# Designing a minibinder against a DUF433 protein

The target is a DUF433 domain-containing protein from Cyanophyceae (cyanobacteria), and the sequence used may be just one domain of it. The site spans several helices and their neighbouring loops.

Target sequence: MNAKLVNSLVQIIESLTPEEQSLLFERLHNNTIQVTPGVCGGQPRIRNTRIPVWTLVAFRQQGADDEELLRNYPTLNPADLSATWLYYEQHREECDRVIASLNEDRDD

The starting binder, 86 residues in three helices: SPWSPEGRRERRREERRRGFRMALPVQVRFARFDLALRAASPELASQLEDRYDELMGLLLEGKIEPMEFVIRLERLMAEFARKNNQ

Structures and changes in binding are all computed here, and no measurement confirms them. Each step makes substitutions in the running best and is compared with it. Residues belong to the binder unless identified as the target's.

## The two contact helices

What happens with Phe20 to Leu, Glu49 to Ser and Tyr52 to Lys? The step is predicted to be damaging, and the binder can no longer be placed reliably. Phe20 lay against target Gln62, while Glu49 formed a salt bridge with target Arg50 and Tyr52 hydrogen-bonded to that arginine's backbone. Trading an acid and a ring for serine and a positive charge probably suits the arginine poorly.

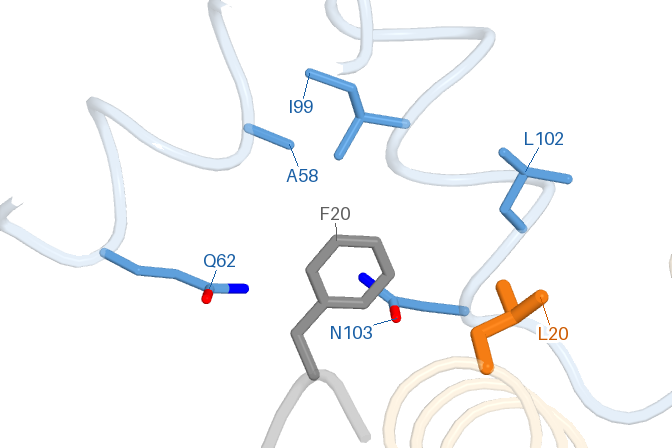
Phe20 to Leu on the earlier pose, with the old side chain gray, the new one orange and target residues, including Gln62 and Leu102, blue. Dashes in these pictures mark polar contacts in a single prediction; the discussion ignores those that don't recur across predictions.

How about Ala23 to Arg with Glu49 to Gln? This pair is predicted to be damaging too, with no dependable pose. Arginine may crowd target Gln62, which the small Ala23 touched, and neutral glutamine cannot keep the salt bridge to target Arg50.

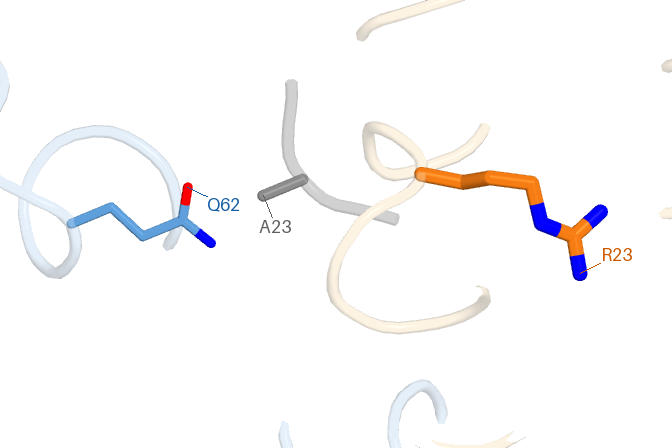
Ala23 to Arg on the earlier pose, beside target Gln62.

Can the binder take Tyr52 to Met, Lys63 to Arg and Glu65 to Asp? The combination is predicted to be damaging and leaves its placement uncertain. The two loop residues had no lasting target contact, so suspicion falls on Tyr52, which rested on target Cys40 and Arg50. Methionine offers neither its ring nor its hydroxyl.

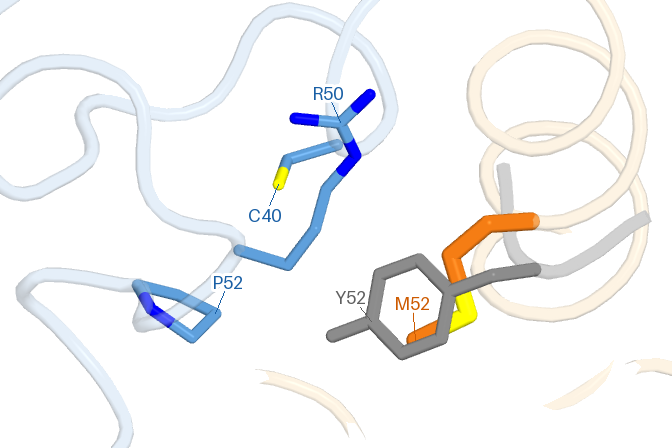
Tyr52 to Met, with target Cys40, Arg50 and Pro52.

What follows from Met56 to Glu and Ile64 to Leu? They are predicted to be damaging, and no clear binding mode emerges. Ile64 made no persistent contact, but Met56 covered target Cys40 and Gly41. Glutamate there would likely have to shed water without gaining a positive partner.

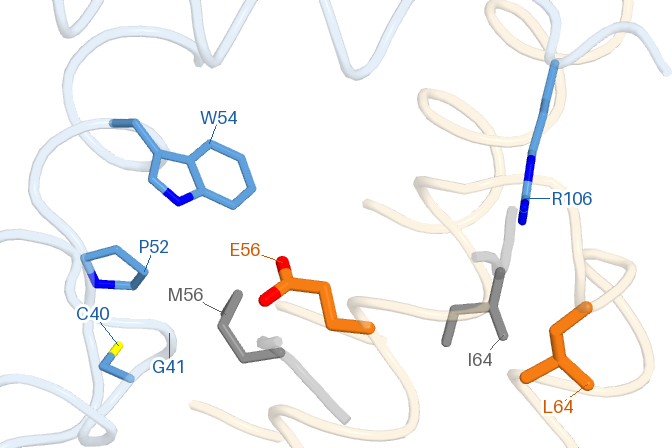
Met56 to Glu and Ile64 to Leu on the earlier pose, with target Cys40, Gly41, Trp54 and Arg106.

## Helix 2 and the edges of the interface

What do Ser46 to Glu and Gly57 to Ala do? Together they are predicted to be advantageous, and both enter the running best. The contacts do not explain the gain: position 46 stays clear of the target, and position 57 only grazes target Gly41, before and after. Both new residues favor helices more than the old ones, so they may steady helix 2.

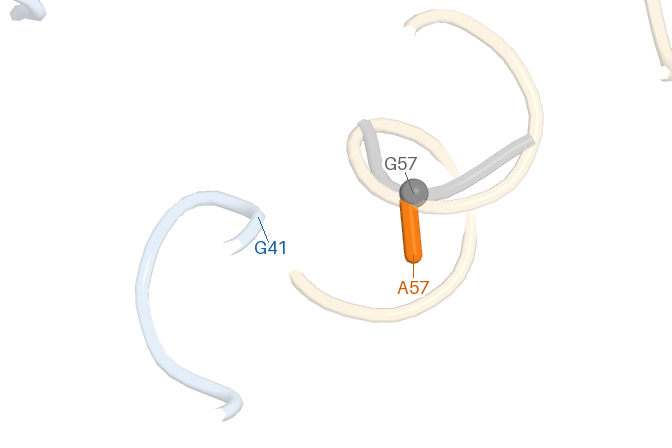
Gly57 to Ala, beside target Gly41.

Is there room for Tyr52 to Ser and Leu60 to Thr? This step is predicted to be severely damaging, with no trustworthy pose. Serine is probably too short to replace tyrosine against target Cys40 and Arg50. Threonine likewise offers less nonpolar surface than Leu60 laid against target Gly41 and Gln43.

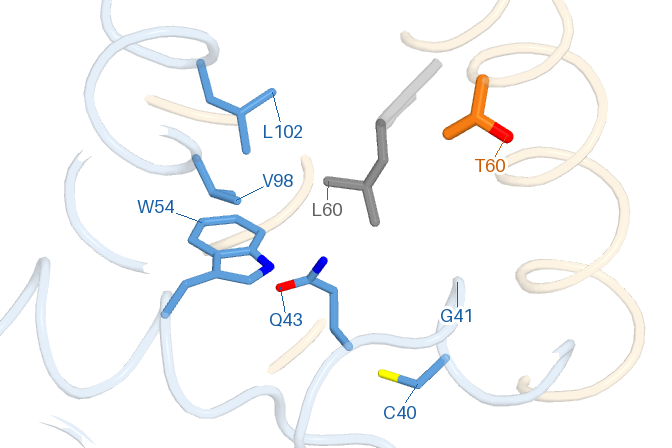
Leu60 to Thr on the earlier pose, with target Gly41, Gln43 and Leu102.

Do Arg13 to Gln and Arg17 to Leu matter? The pair is predicted to be tolerated, performing about the same, and is not carried forward. Neither helix 1 position holds a regular target contact in either version. Elsewhere, Gln27 loses its hydrogen bond to the backbone of target Thr55, at no evident net cost.

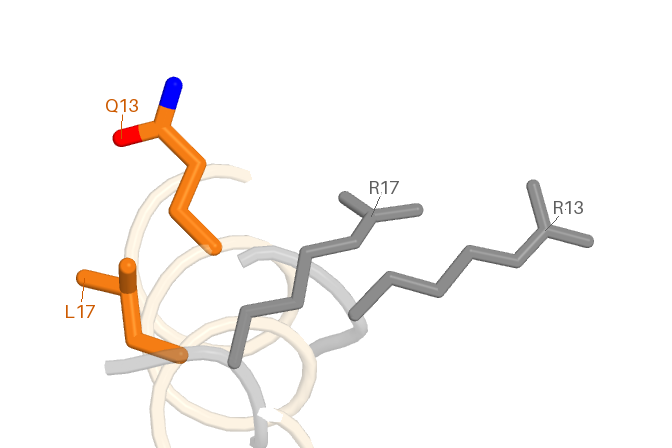
Arg13 to Gln and Arg17 to Leu, with the old binder laid onto the new pose and no target residue near enough to draw.

What of Asp53 to Asn with Met56 to Leu? Though chemically modest, the change is predicted to be highly damaging, and the pose becomes unreliable. Asp53 touched target Val39, hydrogen-bonded to the backbone of target Cys40 and formed a salt bridge with target Arg50. Asparagine keeps the shape but drops the charge, while branched leucine may fit target Cys40 and Gly41 less well than flexible methionine.

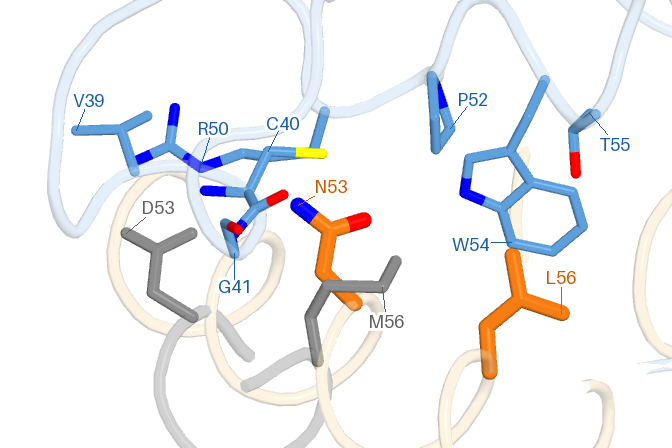
Asp53 to Asn and Met56 to Leu on the earlier pose, with target Val39, Cys40, Gly41 and Arg50.

How does the binder respond to Leu35 to Tyr and Tyr52 to Gln? The result is predicted to be damaging, with the docking left in doubt. Tyrosine may be too bulky where Leu35 met target Pro74. Glutamine can hydrogen-bond, but lacks the broad face that Tyr52 presented to target Arg50.

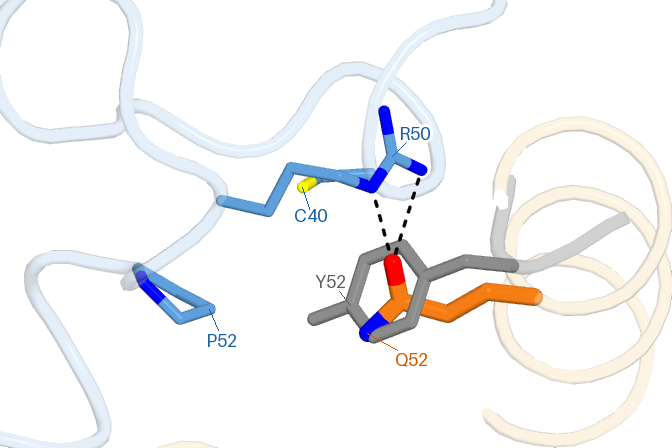
Tyr52 to Gln, with target Cys40, Arg50 and Pro52.

## Aromatic and charged side chains

What comes of Phe30 to Ala, Asp53 to Ala and Glu65 to His? The trio is predicted to be very damaging and yields no convincing complex. Glu65 merely brushed target Arg106, so the alanines are likelier causes. One removes a ring from target Pro52, Trp54 and Thr55, and the other removes the acid that engaged target Cys40 and Arg50.

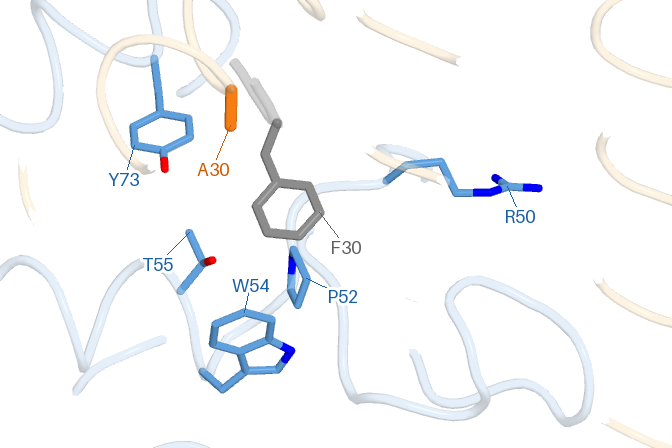
Phe30 to Ala on the earlier pose, with target Pro52, Trp54 and Thr55.

And Ala31 to Asp, Leu35 to Gln and Tyr52 to Phe? These are predicted to be strongly damaging, again without a settled pose. Polar groups replace nonpolar contacts from Ala31 to target Tyr73 and from Leu35 to target Pro74. Phenylalanine keeps the ring at 52 but cannot form a side-chain hydrogen bond; its share of the loss is unknown.

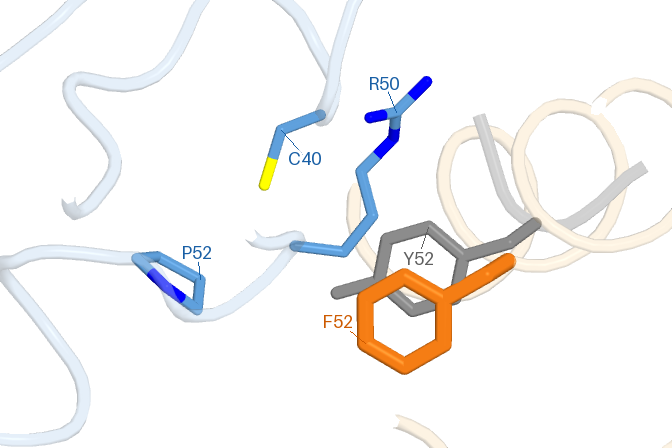
Tyr52 to Phe on the earlier pose, with target Cys40, Arg50 and Pro52.

Where do Arg16 to Lys and Glu49 to Pro lead? The step is predicted to be severely damaging, and no arrangement is well supported. Lysine retains the charge with which Arg16 paired with target Asp107, though with less reach. Proline seems the greater disruption, since it removes a salt bridge to target Arg50 and tends to break helices.

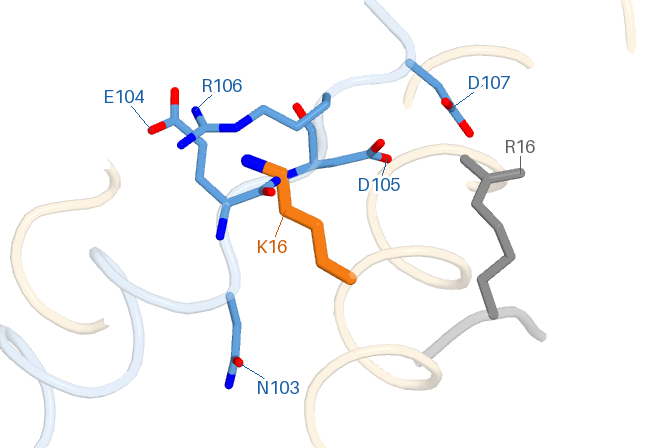
Arg16 to Lys on the earlier pose, with target Asp105, Arg106 and Asp107.

What is the effect of Val26 to Met, Tyr52 to Gln and Glu65 to Trp? They are predicted to be damaging, leaving the binder's position unresolved. Larger side chains arrive where Val26 skimmed target Trp54 and Glu65 skimmed target Arg106. Tyr52 has now been replaced in several unfavorable combinations, which suggests that it matters, although it never changes alone.

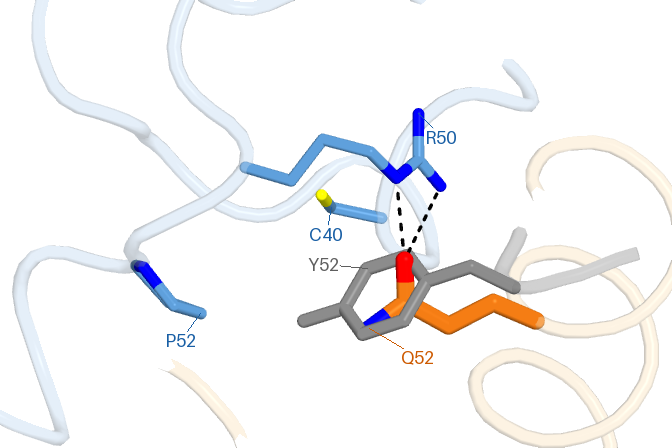
Tyr52 to Gln, shown with target Cys40, Arg50 and Pro52.

## Nonpolar patches and their neighbours

How do Ala31 to Val, Glu65 to Asp and Asn84 to Ala fare? The set is predicted to be highly advantageous, and all three join the running best. Val31 keeps alanine's contact with target Tyr73 and also reaches target Ile51, plausibly filling a nonpolar space. Neither Asp65 nor Ala84, in helix 3, stays in contact with the target.

The pose also shifts. Arg16 gains hydrogen bonds to the backbone of target Ser101 and Leu102 and lies against the latter. Phe20 leaves target Gln62, and Gln27 loses its contact with target Phe59 and its bond to the backbone of target Thr55. Valine is a tempting explanation, but its effect is not isolated.

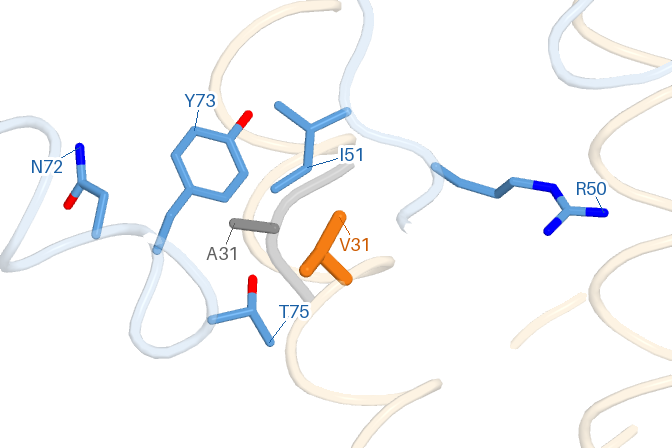
Ala31 to Val, with target Ile51, Asn72 and Tyr73.

What about Glu49 to Tyr, Asp53 to Ile and Leu59 to Phe? This combination is predicted to be very damaging, with no credible pose. Both acids that paired with target Arg50 disappear, along with the hydrogen bond from Asp53 to target Cys40. Nonpolar bulk probably cannot replace them, and phenylalanine may also crowd target Leu102, where Leu59 rested.

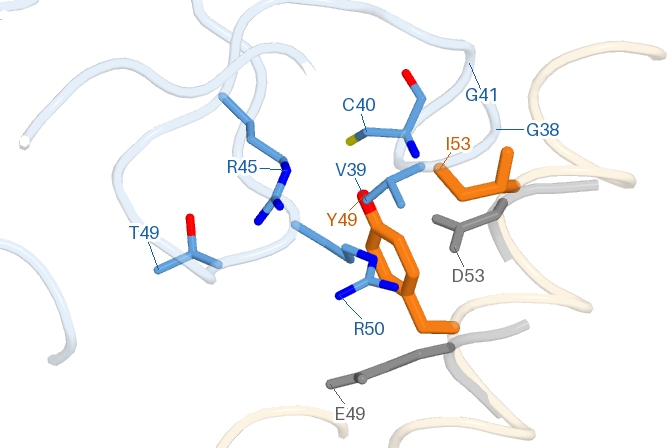
Asp53 to Ile and Glu49 to Tyr on the earlier pose, with target Val39, Cys40 and Arg50.

What happens with Phe20 to Leu and Leu24 to Glu? The pair is predicted to be strongly damaging. Phe20 spanned target Trp54, Ala58, Ile99, Leu102 and Asn103, whereas leucine reaches only Trp54 and Leu102. Leu24 covered target Ala58 and Phe59, whereas glutamate keeps only Phe59 and brings charge to a nonpolar patch. Arg16 also loses its hold on target Ser101 and Leu102. New contacts from Arg12 to target Asp105 and from Leu59 to target Trp54 apparently do not compensate.

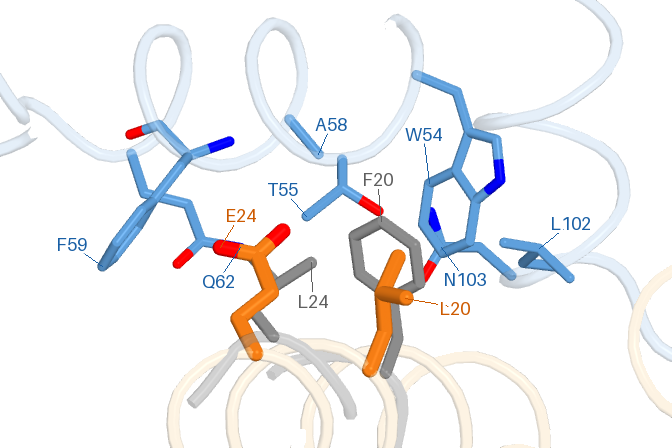
Phe20 to Leu and Leu24 to Glu, with target Trp54, Ala58, Phe59 and Leu102.

## What the target wants

The best design overall carries Ala31 to Val, Ser46 to Glu, Gly57 to Ala, Glu65 to Asp and Asn84 to Ala. It is predicted to be far better than the start, and its interface is modelled with confidence.

Final sequence: SPWSPEGRRERRREERRRGFRMALPVQVRFVRFDLALRAASPELAEQLEDRYDELMALLLEGKIDPMEFVIRLERLMAEFARKANQ

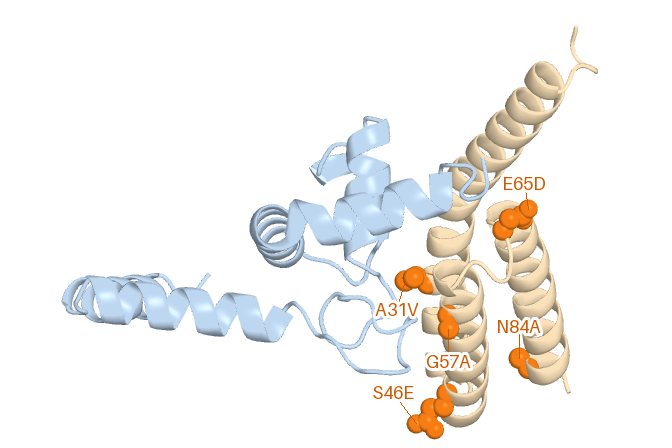
The final complex, with the target pale blue, the binder pale orange and side chains that differ from the start as orange spheres.

Because substitutions always come in groups, preferences at single positions remain inferences. On helix 1, the predictions favor a large aromatic at 20 beside target Trp54, Ile99 and Leu102, leucine at 24 against target Ala58 and Phe59, and valine at 31 against target Ile51 and Tyr73. They also favor keeping Phe30, Leu35 and Arg16, whose side chain reaches the target backbone around Ser101.

On helix 2, they favor acids at 49 and 53 and tyrosine at 52 around target Arg50. Met56, Leu59 and Leu60 supply nonpolar cover from target Cys40 and Gly41 across to Leu102, and helix-forming residues appear to suit 46 and 57. Positions 13 and 17 look permissive.

The predictions argue against removing the acids beside target Arg50, shrinking the aromatic side chains, putting proline in helix 2, or placing charge on the nonpolar contacts at 24, 31 and 56.